Researcher: The target is a bacterial DUF4031 domain-containing protein.

Target sequence: MAVYVDPIFDHGEKGLWCHLTGESMEELHTFAKQLGLRRIWFQPKSIPHYDLNPYLRQLAVENGAIPLSRKEFVKKVREMKAQWGE

Starting nanobody, numbered sequentially along the chain: QVQLQESGGGLVQPGGSLRLSCAASGFTLSDAWMSWVRQAPGEGREWVSGIRPGGDSTDYADSVKGRFTIARDNVKNTLYLLMDSLKSDDTAVYYCAKWSTRNGRVYYDAKPSWGQGTQVTVSS

This is the structural model for those sequences.
Amino acid sequence: MAVYVDPIFDHGEKGLWCHLTGESMEELHTFAKQLGLRRIWFQPKSIPHYDLNPYLRQLAVENGAIPLSRKEFVKKVREMKAQWGE
Amino acid sequence: QVQLQESGGGLVQPGGSLRLSCAASGFTLSDAWMSWVRQAPGEGREWVSGIRPGGDSTDYADSVKGRFTIARDNVKNTLYLLMDSLKSDDTAVYYCAKWSTRNGRVYYDAKPSWGQGTQVTVSS
């Protein structure tokens, strides 16, 4: 099973962030905990994900997260939602 | 007091090269997570590259991989971005950014310190 990140985007005053998601919630939460993220930062709607700053994105990729382009990320999300019966 | 001063920008033709510098004061550069971020006119900021404290661990945006190199000189306390094979899409103001660490980590909600930026213009 795998976890994925998209590119860093500028969210204005909120700062620079990307998204971390995964093919299963168990793997996503386990991976996020290993990065030092707290479960309360998880966002379950639209797509289950955590937001990562650029430092955490680099750490995620070093620990096995698969970096995707924005286009690839959107496609992967669509595929995962189909697998979840949506 | 943390200060970051970028320099080395300028006008260059497509295919050209530039070296940007970021002189740091008020902290030891090798103790910080440093990055380059650029902003083209009318666009949001784009993260370009990062380098971790103490080591050679670097990362690059896909748009610049293979063309740009981030490096630092700990004696001069200066961060560099070596840019080769420049394209018109690389036209932007380039900022260096320092990310504060605690216990060796950049926290989830950390905000970077920014320099004033240096303009890079790639045009034929």
């Amino acid at each position: 099973m795998a976890v994925y990140v998209d590119p860093i985007f500028d969210h204005g005053e909120k700062g620079l962030w990307c998204h971390l998601t995964g093919e299963s919630m168990e793997e996503l939460h386990t991976f996020a905990k290993q990065l030092g993220l707290r479960r309360i930062w998880f966002q379950p709607k639209s797509i289950p994900h955590y937001d990562l700053n650029p430092y955490l994105r680099q750490l995620a990729v070093e620990n096995g997260a698969i970096p995707l382009s924005r286009k690839e990320f959107v496609k992967k999300v669509r595929e995962m939602k189909a697998q979840w019966g949506e | 007091q943390v200060q970051l001063q970028e320099s080395g920008g300028g006008l260059v033709q497509p295919g050209g090269s530039l070296r940007l510098s970021c002189a740091a004061s008020g902290f030891t550069l090798s103790d910080a997570w440093m990055s380059w971020v650029r902003q083209a006119p009318g666009e949001g900021r784009e993260w370009v590259s990062g380098i971790r404290p103490g080591g050679d661990s670097t990362d690059y945006a896909d748009s610049v991989k293979g063309r740009f190199t981030i490096a630092r000189d700990n004696v001069k306390n200066t961060l560099y971005l070596l840019m080769d094979s420049l394209k018109s899409d690389d036209t932007a103001v380039y900022y260096c950014a320092k990310w504060s660490t605690r216990n060796g980590r950049v926290y989830y909600d950390a905000k970077p310190s920014w320099g004033q930026g240096t303009q890079v213009t790639v045009s034929s």

Modeller: All effects on binding are estimated from computed structures, and none has been tested by experiment.

Researcher: What does Tyr108→Val do in the binder's CDR3? The tyrosine rests against the target's Trp17, Leu37 and Trp41, and its backbone hydrogen-bonds to Asn53.

Modeller: Predicted affinity is about the same, so the starting design remains the incumbent, our best so far. Valine keeps those hydrophobic partners and adds target Leu56. The Asn53 bond disappears, as does one from binder Arg105 to the backbone of target Leu35. A smaller side chain seems sufficient if it still covers this patch.

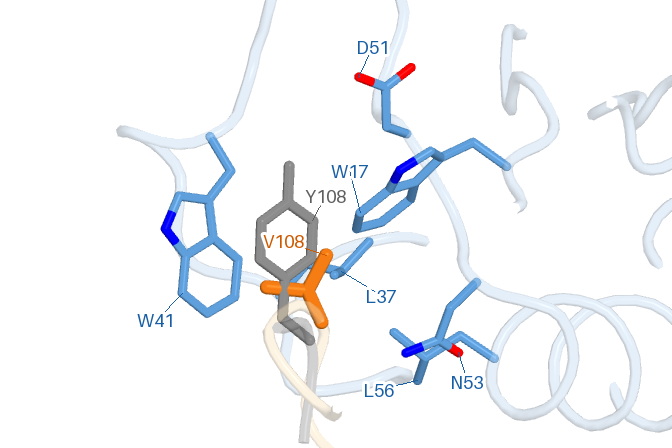
Tyr108→Val is shown with the old side chain in gray, the new one in orange, and target residues including Trp17, Leu37 and Trp41 in blue. Each close-up shows one of several predicted models, with close polar atoms joined by dashes; a bond that most other predictions lack is treated as absent in the text.

Researcher: In CDR1, Trp33 lies against target Pro54 and Tyr55 and hydrogen-bonds to Gln58. What about Trp33→Leu?

Modeller: That replacement is predicted to be harmful. No reliable bound arrangement emerges, so leucine's contacts are unknown. It has neither a flat ring nor a side-chain hydrogen-bond donor, and either could matter here.

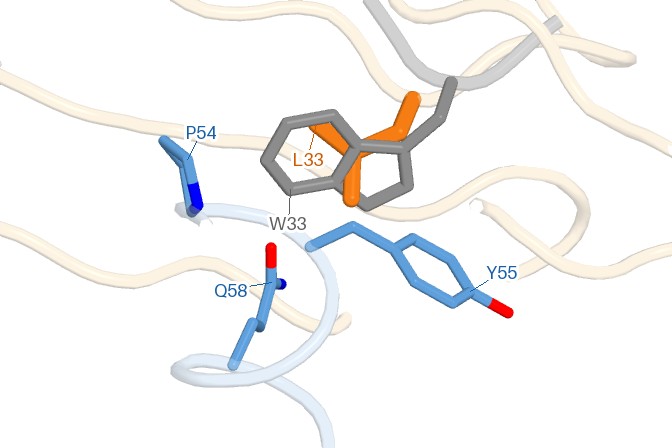
Trp33→Leu appears beside target Pro54, Tyr55 and Gln58.

Researcher: Arg52 in CDR2 touches target Gln58 and forms a salt bridge with Glu62. How does Arg52→Phe fare?

Modeller: Predicted affinity increases, and this variant becomes the incumbent. The ring lies along a target helix, meeting Tyr55, Gln58, Leu59 and Glu62. Covering the nonpolar surfaces of Tyr55 and Leu59 probably repays the loss of the salt bridge.

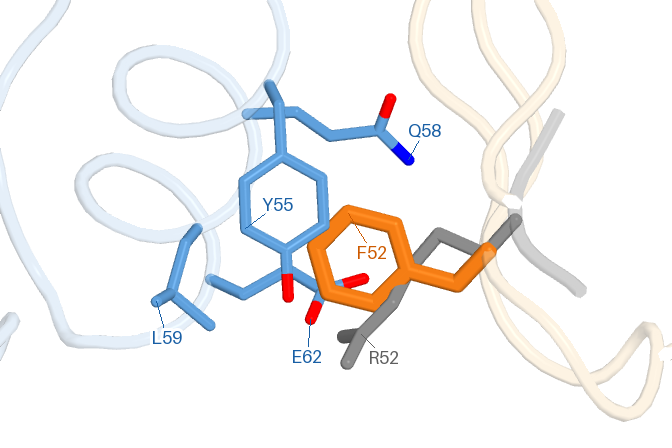
Arg52→Phe is shown with target Tyr55, Gln58, Leu59 and Glu62.

Researcher: With Phe52 in place, what if Tyr108→Trp enlarges the ring that meets target Trp17, Leu37 and Trp41?

Modeller: Predicted affinity hardly moves, and Tyr108 stays. Tryptophan preserves the existing contacts, reaches target Leu56 and hydrogen-bonds to the backbone of Asp51. The additions bring no evident benefit, perhaps because tyrosine already covers the important surface.

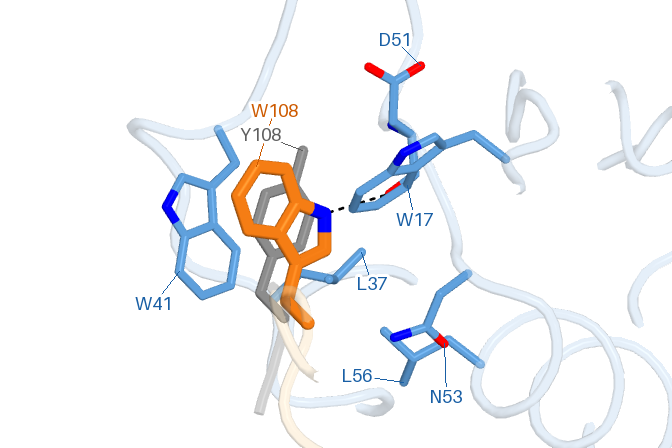
Tyr108→Trp is shown among target Trp17, Leu37, Trp41, Asp51 and Leu56.

Researcher: Consider Ile51→Asp with Tyr108→Pro. Binder Ile51 only grazes target Gln58, while Tyr108 covers the patch around Trp17.

Modeller: Together they decrease predicted affinity. The binder's new aspartate still only grazes Gln58. Proline touches target Leu37, Trp41 and Leu56, but loses Trp17 and the backbone bond to Asn53. Those losses could be responsible, or a charge at binder position 51 could unsettle the fold; this variant cannot separate them.

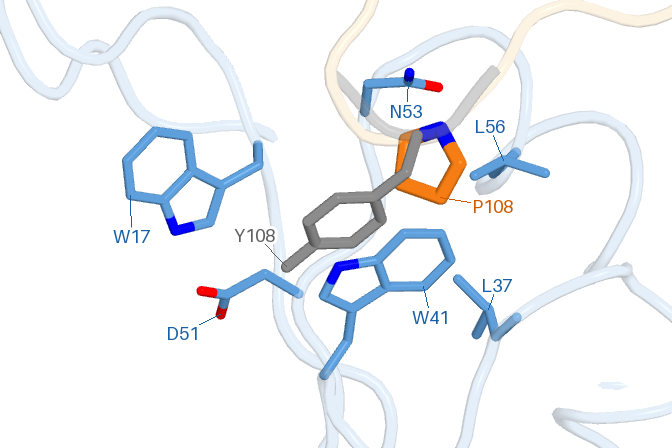
Tyr108→Pro appears with target Trp17, Leu37, Trp41, Asn53 and Leu56.

Researcher: Gly50 in CDR2 makes only marginal contact with target Gln58. What follows from Gly50→Tyr?

Modeller: Predicted affinity decreases sharply, and the binder has no dependable placement on the target. A likely explanation is that glycine sits where there is no room for a large ring. Sparse contact need not mean spare space.

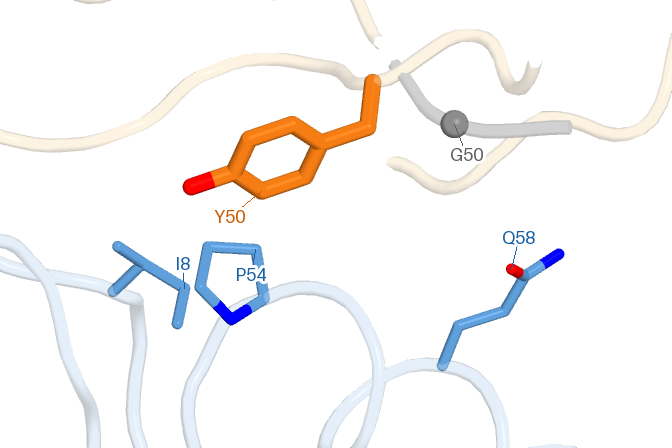
Gly50→Tyr is shown near target Ile8, Pro54 and Gln58.

Researcher: And Ile51→Val with Tyr107→Leu? In the incumbent, these binder residues just brush target Gln58 and Asn53, respectively.

Modeller: The pair is predicted to be harmless, but offers no gain and is not kept. Val51 remains peripheral, and the Leu107 backbone hydrogen-bonds to Asn53. Binder Tyr108 also reaches target Leu56 and bonds to the target's Asp51 backbone. Neither original side chain appears essential.

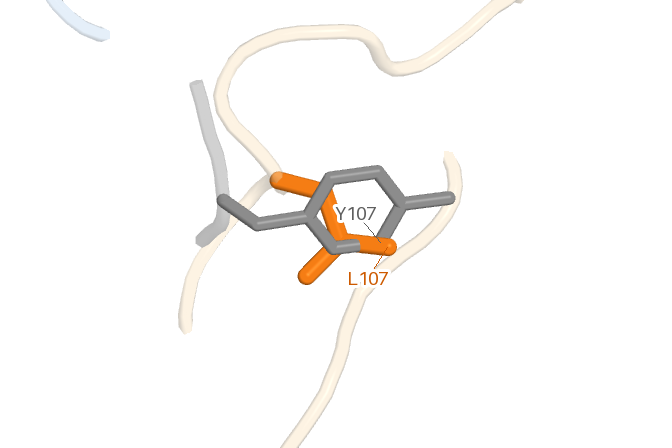
Tyr107→Leu is shown with no target residue close enough to be drawn.

Researcher: Binder Trp33 now sits against target Pro54, Tyr55 and Gln58, with a hydrogen bond to Gln58. What does Trp33→Tyr do?

Modeller: It brings a large increase in predicted affinity, and Tyr33 joins Phe52 in the incumbent. Tyrosine touches the same residues and also bonds to Gln58, so the contacts do not explain the gain. Its smaller ring may fit more comfortably, or its hydroxyl may offer better bonding geometry.

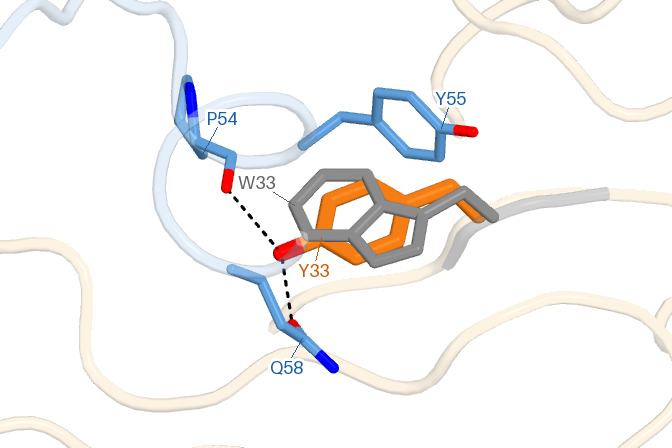
Trp33→Tyr appears beside target Pro54, Tyr55 and Gln58.

Researcher: Asp59 in CDR2 forms a salt bridge with target Arg57 and leans on Gln58. How about Asp59→Ser?

Modeller: Predicted affinity is essentially unchanged, so Asp59 stays. Serine keeps the Gln58 contact without the salt bridge, while binder Ser57 gains a hydrogen bond to Gln58. Either that compensates, or the charge pair contributes little.

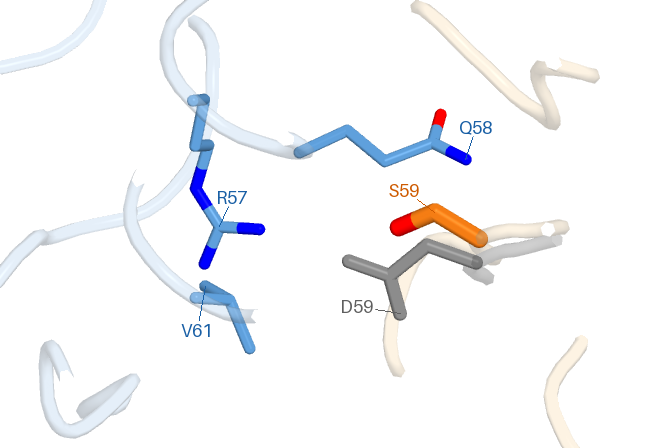
Asp59→Ser is shown with target Arg57, Gln58 and Val61.

Researcher: Take Phe52→Tyr with Ser57→Met. Binder Phe52 spans target Tyr55, Gln58, Leu59 and Glu62; binder Ser57 hydrogen-bonds to Glu62 and, through its backbone, to Gln58.

Modeller: This combination is predicted to be harmful. Tyr52 bonds to the backbones of target Tyr55 and Leu59, but its packing narrows to Tyr55 and Gln58. Met57 keeps the backbone bond and touches Glu62 without hydrogen-bonding to it. Reduced packing or the missing serine hydroxyl could be the cost, though neither replacement is isolated.

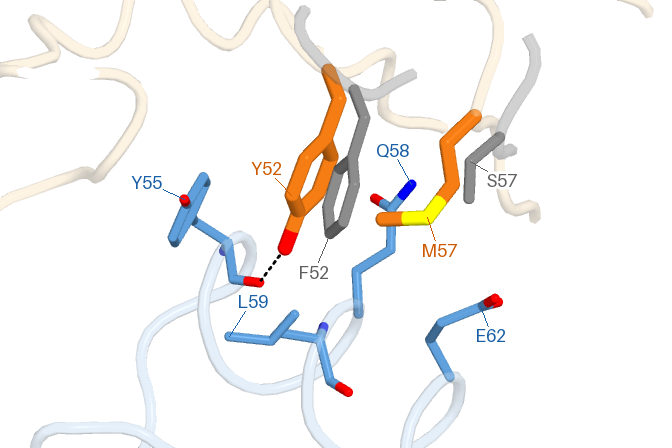
Phe52→Tyr and Ser57→Met appear alongside target Tyr55, Gln58, Leu59 and Glu62.

Researcher: What about Tyr107→Pro with Tyr108→Trp? Both binder tyrosines bond to target Asn53 through their backbones, and Tyr108 covers Trp17, Leu37 and Trp41.

Modeller: The pair is predicted to be helpful, and both enter the incumbent alongside Tyr33 and Phe52. The earlier contacts persist, Trp108 adds target Leu56 and a bond to the Asp51 backbone, and binder Arg105 settles against target Tyr55. Since Tyr108→Trp alone makes little difference in the earlier variant, proline may be contributing by stiffening the loop in a suitable shape.

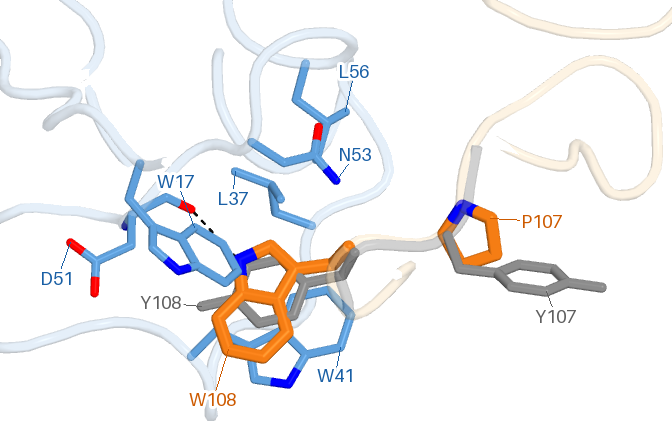
Tyr107→Pro and Tyr108→Trp are shown with target Trp17, Leu37, Trp41, Asp51, Asn53 and Leu56.

Researcher: Suppose Phe52→Leu accompanies Trp108→Tyr. Binder Phe52 lies along the target helix from Tyr55 to Glu62, and Trp108 occupies the Trp17 patch.

Modeller: There is no appreciable change in predicted affinity, and the incumbent stands. Leu52 keeps target Tyr55, Gln58 and Leu59 but not Glu62, while Tyr108 retains tryptophan's partners. Binder Pro53 gains contact with target Tyr55 as Arg105 loses it. This suggests that position 52 needs hydrophobic coverage more than an aromatic ring.

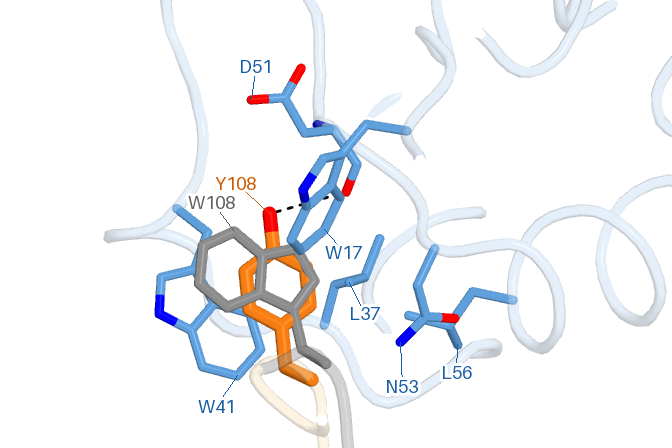
Trp108→Tyr appears among target Trp17, Leu37, Trp41, Asp51 and Leu56.

Researcher: Val106 in CDR3 rests against target Tyr55. What happens with Val106→Phe?

Modeller: Predicted affinity decreases. The binder shifts, and Phe106 meets target Asp51 instead. Binder Trp99, Thr101 and Asn103 pick up target Leu16, Tyr55 and Gly36, respectively. However, binder Gly50 and Pro107 lose their backbone bonds to Gln58 and Asn53, and Arg105 leaves Tyr55. The ring seems too bulky for the original arrangement.

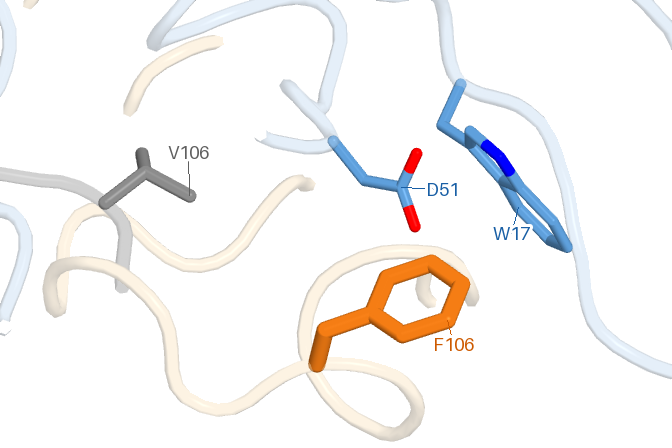
Val106→Phe is shown near target Trp17 and Asp51, with the old binder laid onto the new pose.

Researcher: And Val106→Ile, at that same contact with target Tyr55?

Modeller: It too is predicted to be harmful. Isoleucine still touches Tyr55, and binder Asp59 gains a salt bridge to target Arg57, but binder Arg105 again loses Tyr55. That loss is tolerated in the Leu52 variant, so it is an incomplete explanation. Even an extra methylene may crowd this site.

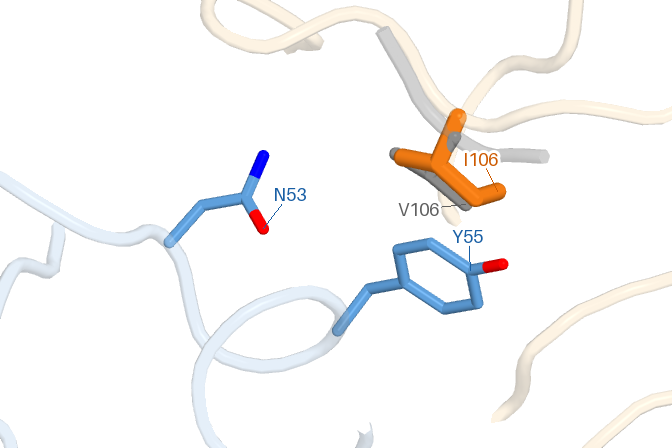
Val106→Ile appears beside target Asn53 and Tyr55.

Researcher: Arg102 in CDR3 has no persistent contact with the target. How does Arg102→Ile compare?

Modeller: Predicted affinity holds steady, and Arg102 stays. Isoleucine finds no lasting partner either, which probably explains why exchanging a charge for a hydrophobic group matters so little.

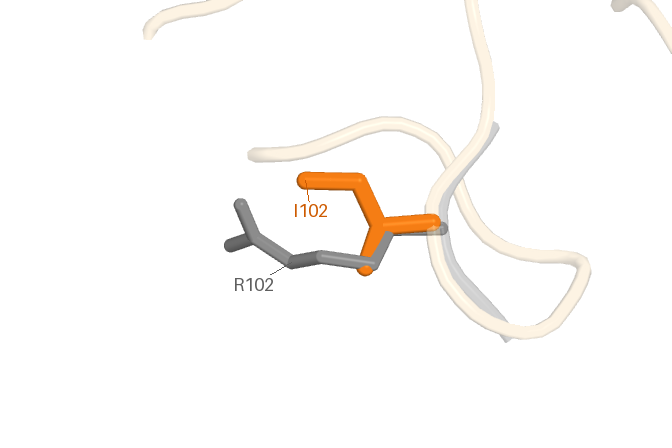
Arg102→Ile is shown with no target residue near enough to be drawn.

Researcher: What does Trp108→Tyr do alone? The binder's tryptophan touches target Trp17, Leu37, Trp41 and Leu56, with hydrogen bonds to Asn53 and the Asp51 backbone.

Modeller: The reversal is predicted to be harmless, with no advantage, so Trp108 remains. Tyrosine gives up Leu56 and the Asp51 bond but keeps the rest, and binder Asp59 pairs with target Arg57. Because this variant retains Pro107, it points to proline as the main source of the earlier joint gain.

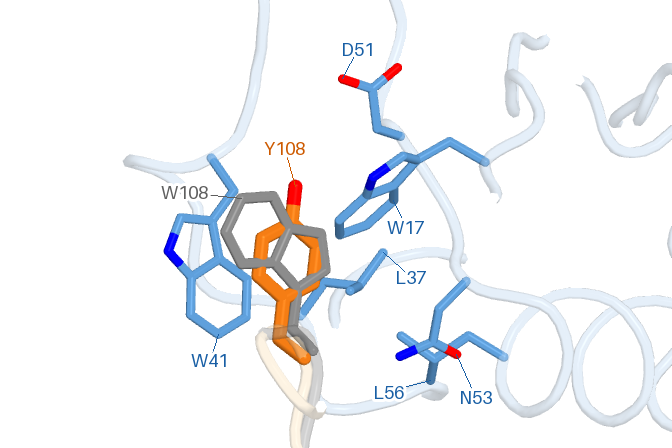
Trp108→Tyr is shown with target Trp17, Leu37, Trp41, Asp51, Asn53 and Leu56.

Researcher: Starting from those same tryptophan contacts, what about Trp108→Pro?

Modeller: Here predicted affinity decreases. Proline keeps target Leu37, Trp41, Leu56 and the Asn53 bond, but loses Trp17 and the Asp51 bond. Binder Gly50 also loses its bond to target Gln58, while binder Asp59 gains the Arg57 salt bridge. Uncovering Trp17 is a plausible cause: both variants with Pro108 miss it, whereas the tolerated valine and tyrosine reach it.

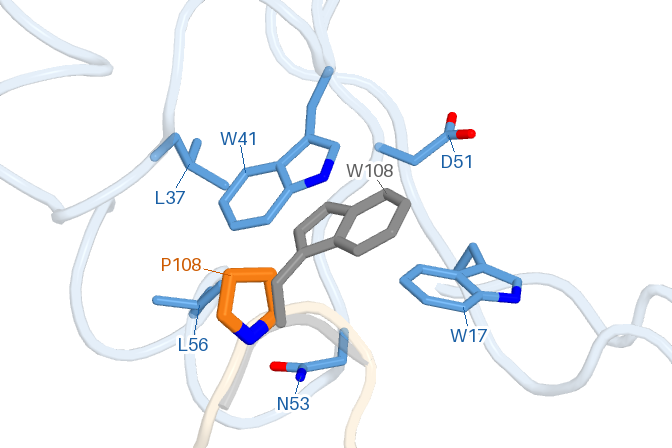
Trp108→Pro appears among target Trp17, Leu37, Trp41 and Leu56.

Researcher: Consider Gly50→Leu with Phe52→Ile. The binder's glycine bonds through its backbone to target Gln58, and the phenylalanine covers Tyr55, Gln58, Leu59 and Glu62.

Modeller: They are predicted to be very harmful, leaving the complex too uncertain to assign contacts. The resemblance to Gly50→Tyr suggests crowding at position 50, although Ile52 may contribute.

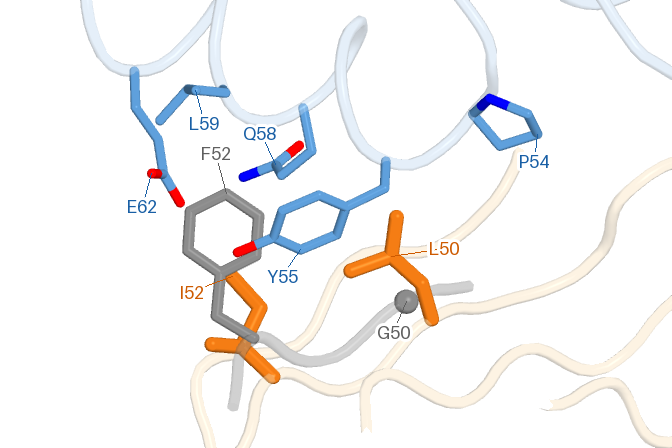
Gly50→Leu and Phe52→Ile are shown with target Pro54, Tyr55, Gln58, Leu59 and Glu62.

Researcher: How does Val106→Met with Trp108→Ile fare? Binder Val106 meets target Tyr55, while Trp108 covers Trp17, Leu37, Trp41 and Leu56 and bonds to Asp51 and Asn53.

Modeller: Predicted affinity decreases greatly. Met106 still touches Tyr55, but binder Arg105 no longer does. Ile108 retains Trp17, Trp41 and the Asn53 bond while losing Leu37, Leu56 and the Asp51 bond. Crowding at 106 and incomplete coverage at 108 may both contribute, in unknown proportions.

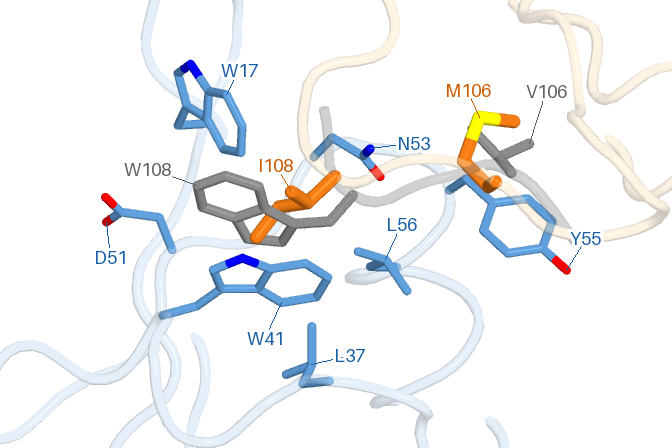
Val106→Met and Trp108→Ile appear with target Trp17, Leu37, Trp41, Tyr55 and Leu56.

Researcher: Which design is best overall?

Modeller: The incumbent carrying Trp33→Tyr, Arg52→Phe, Tyr107→Pro and Tyr108→Trp. Its predicted affinity is far higher than the starting design's, and its interface is modelled with confidence.

Final sequence: QVQLQESGGGLVQPGGSLRLSCAASGFTLSDAYMSWVRQAPGEGREWVSGIFPGGDSTDYADSVKGRFTIARDNVKNTLYLLMDSLKSDDTAVYYCAKWSTRNGRVPWDAKPSWGQGTQVTVSS

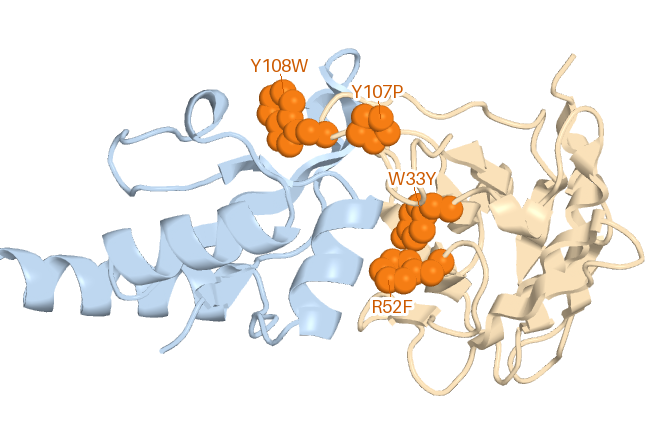
The whole final complex shows the target in pale blue and the binder in pale orange, with side chains that differ from the start as orange spheres.

Researcher: What does this target want from a binder?

Modeller: Along the target helix from Pro54 to Glu62, the predictions favor tyrosine at binder position 33, offering a ring and a hydrogen bond to Gln58. They also favor a hydrophobic residue at 52 covering target Tyr55 and Leu59: phenylalanine, or apparently leucine. Binder Ser57 supplies hydrogen bonds nearby, while the charge on Asp59 seems dispensable.

In CDR3, they favor valine at 106, proline at 107, and a side chain at 108 that reaches target Trp17, Leu37 and Trp41 together, with tryptophan and tyrosine about equal. Binder Trp99 and Arg105 add contacts to target Pro54 and Tyr55. In the framework, Val37 meets target Leu16, Arg45 forms a salt bridge with Asp10, and Trp47 covers Ile8 and Pro54. No variant tests these supporting residues.

The predictions argue against bulky replacements for binder Gly50, leucine at 33, larger side chains at 106 and proline at 108. They also disfavor Tyr52 combined with Met57, and Met106 combined with Ile108. Overall, they favor a close fit over the target's nonpolar surfaces more than simply adding contacts.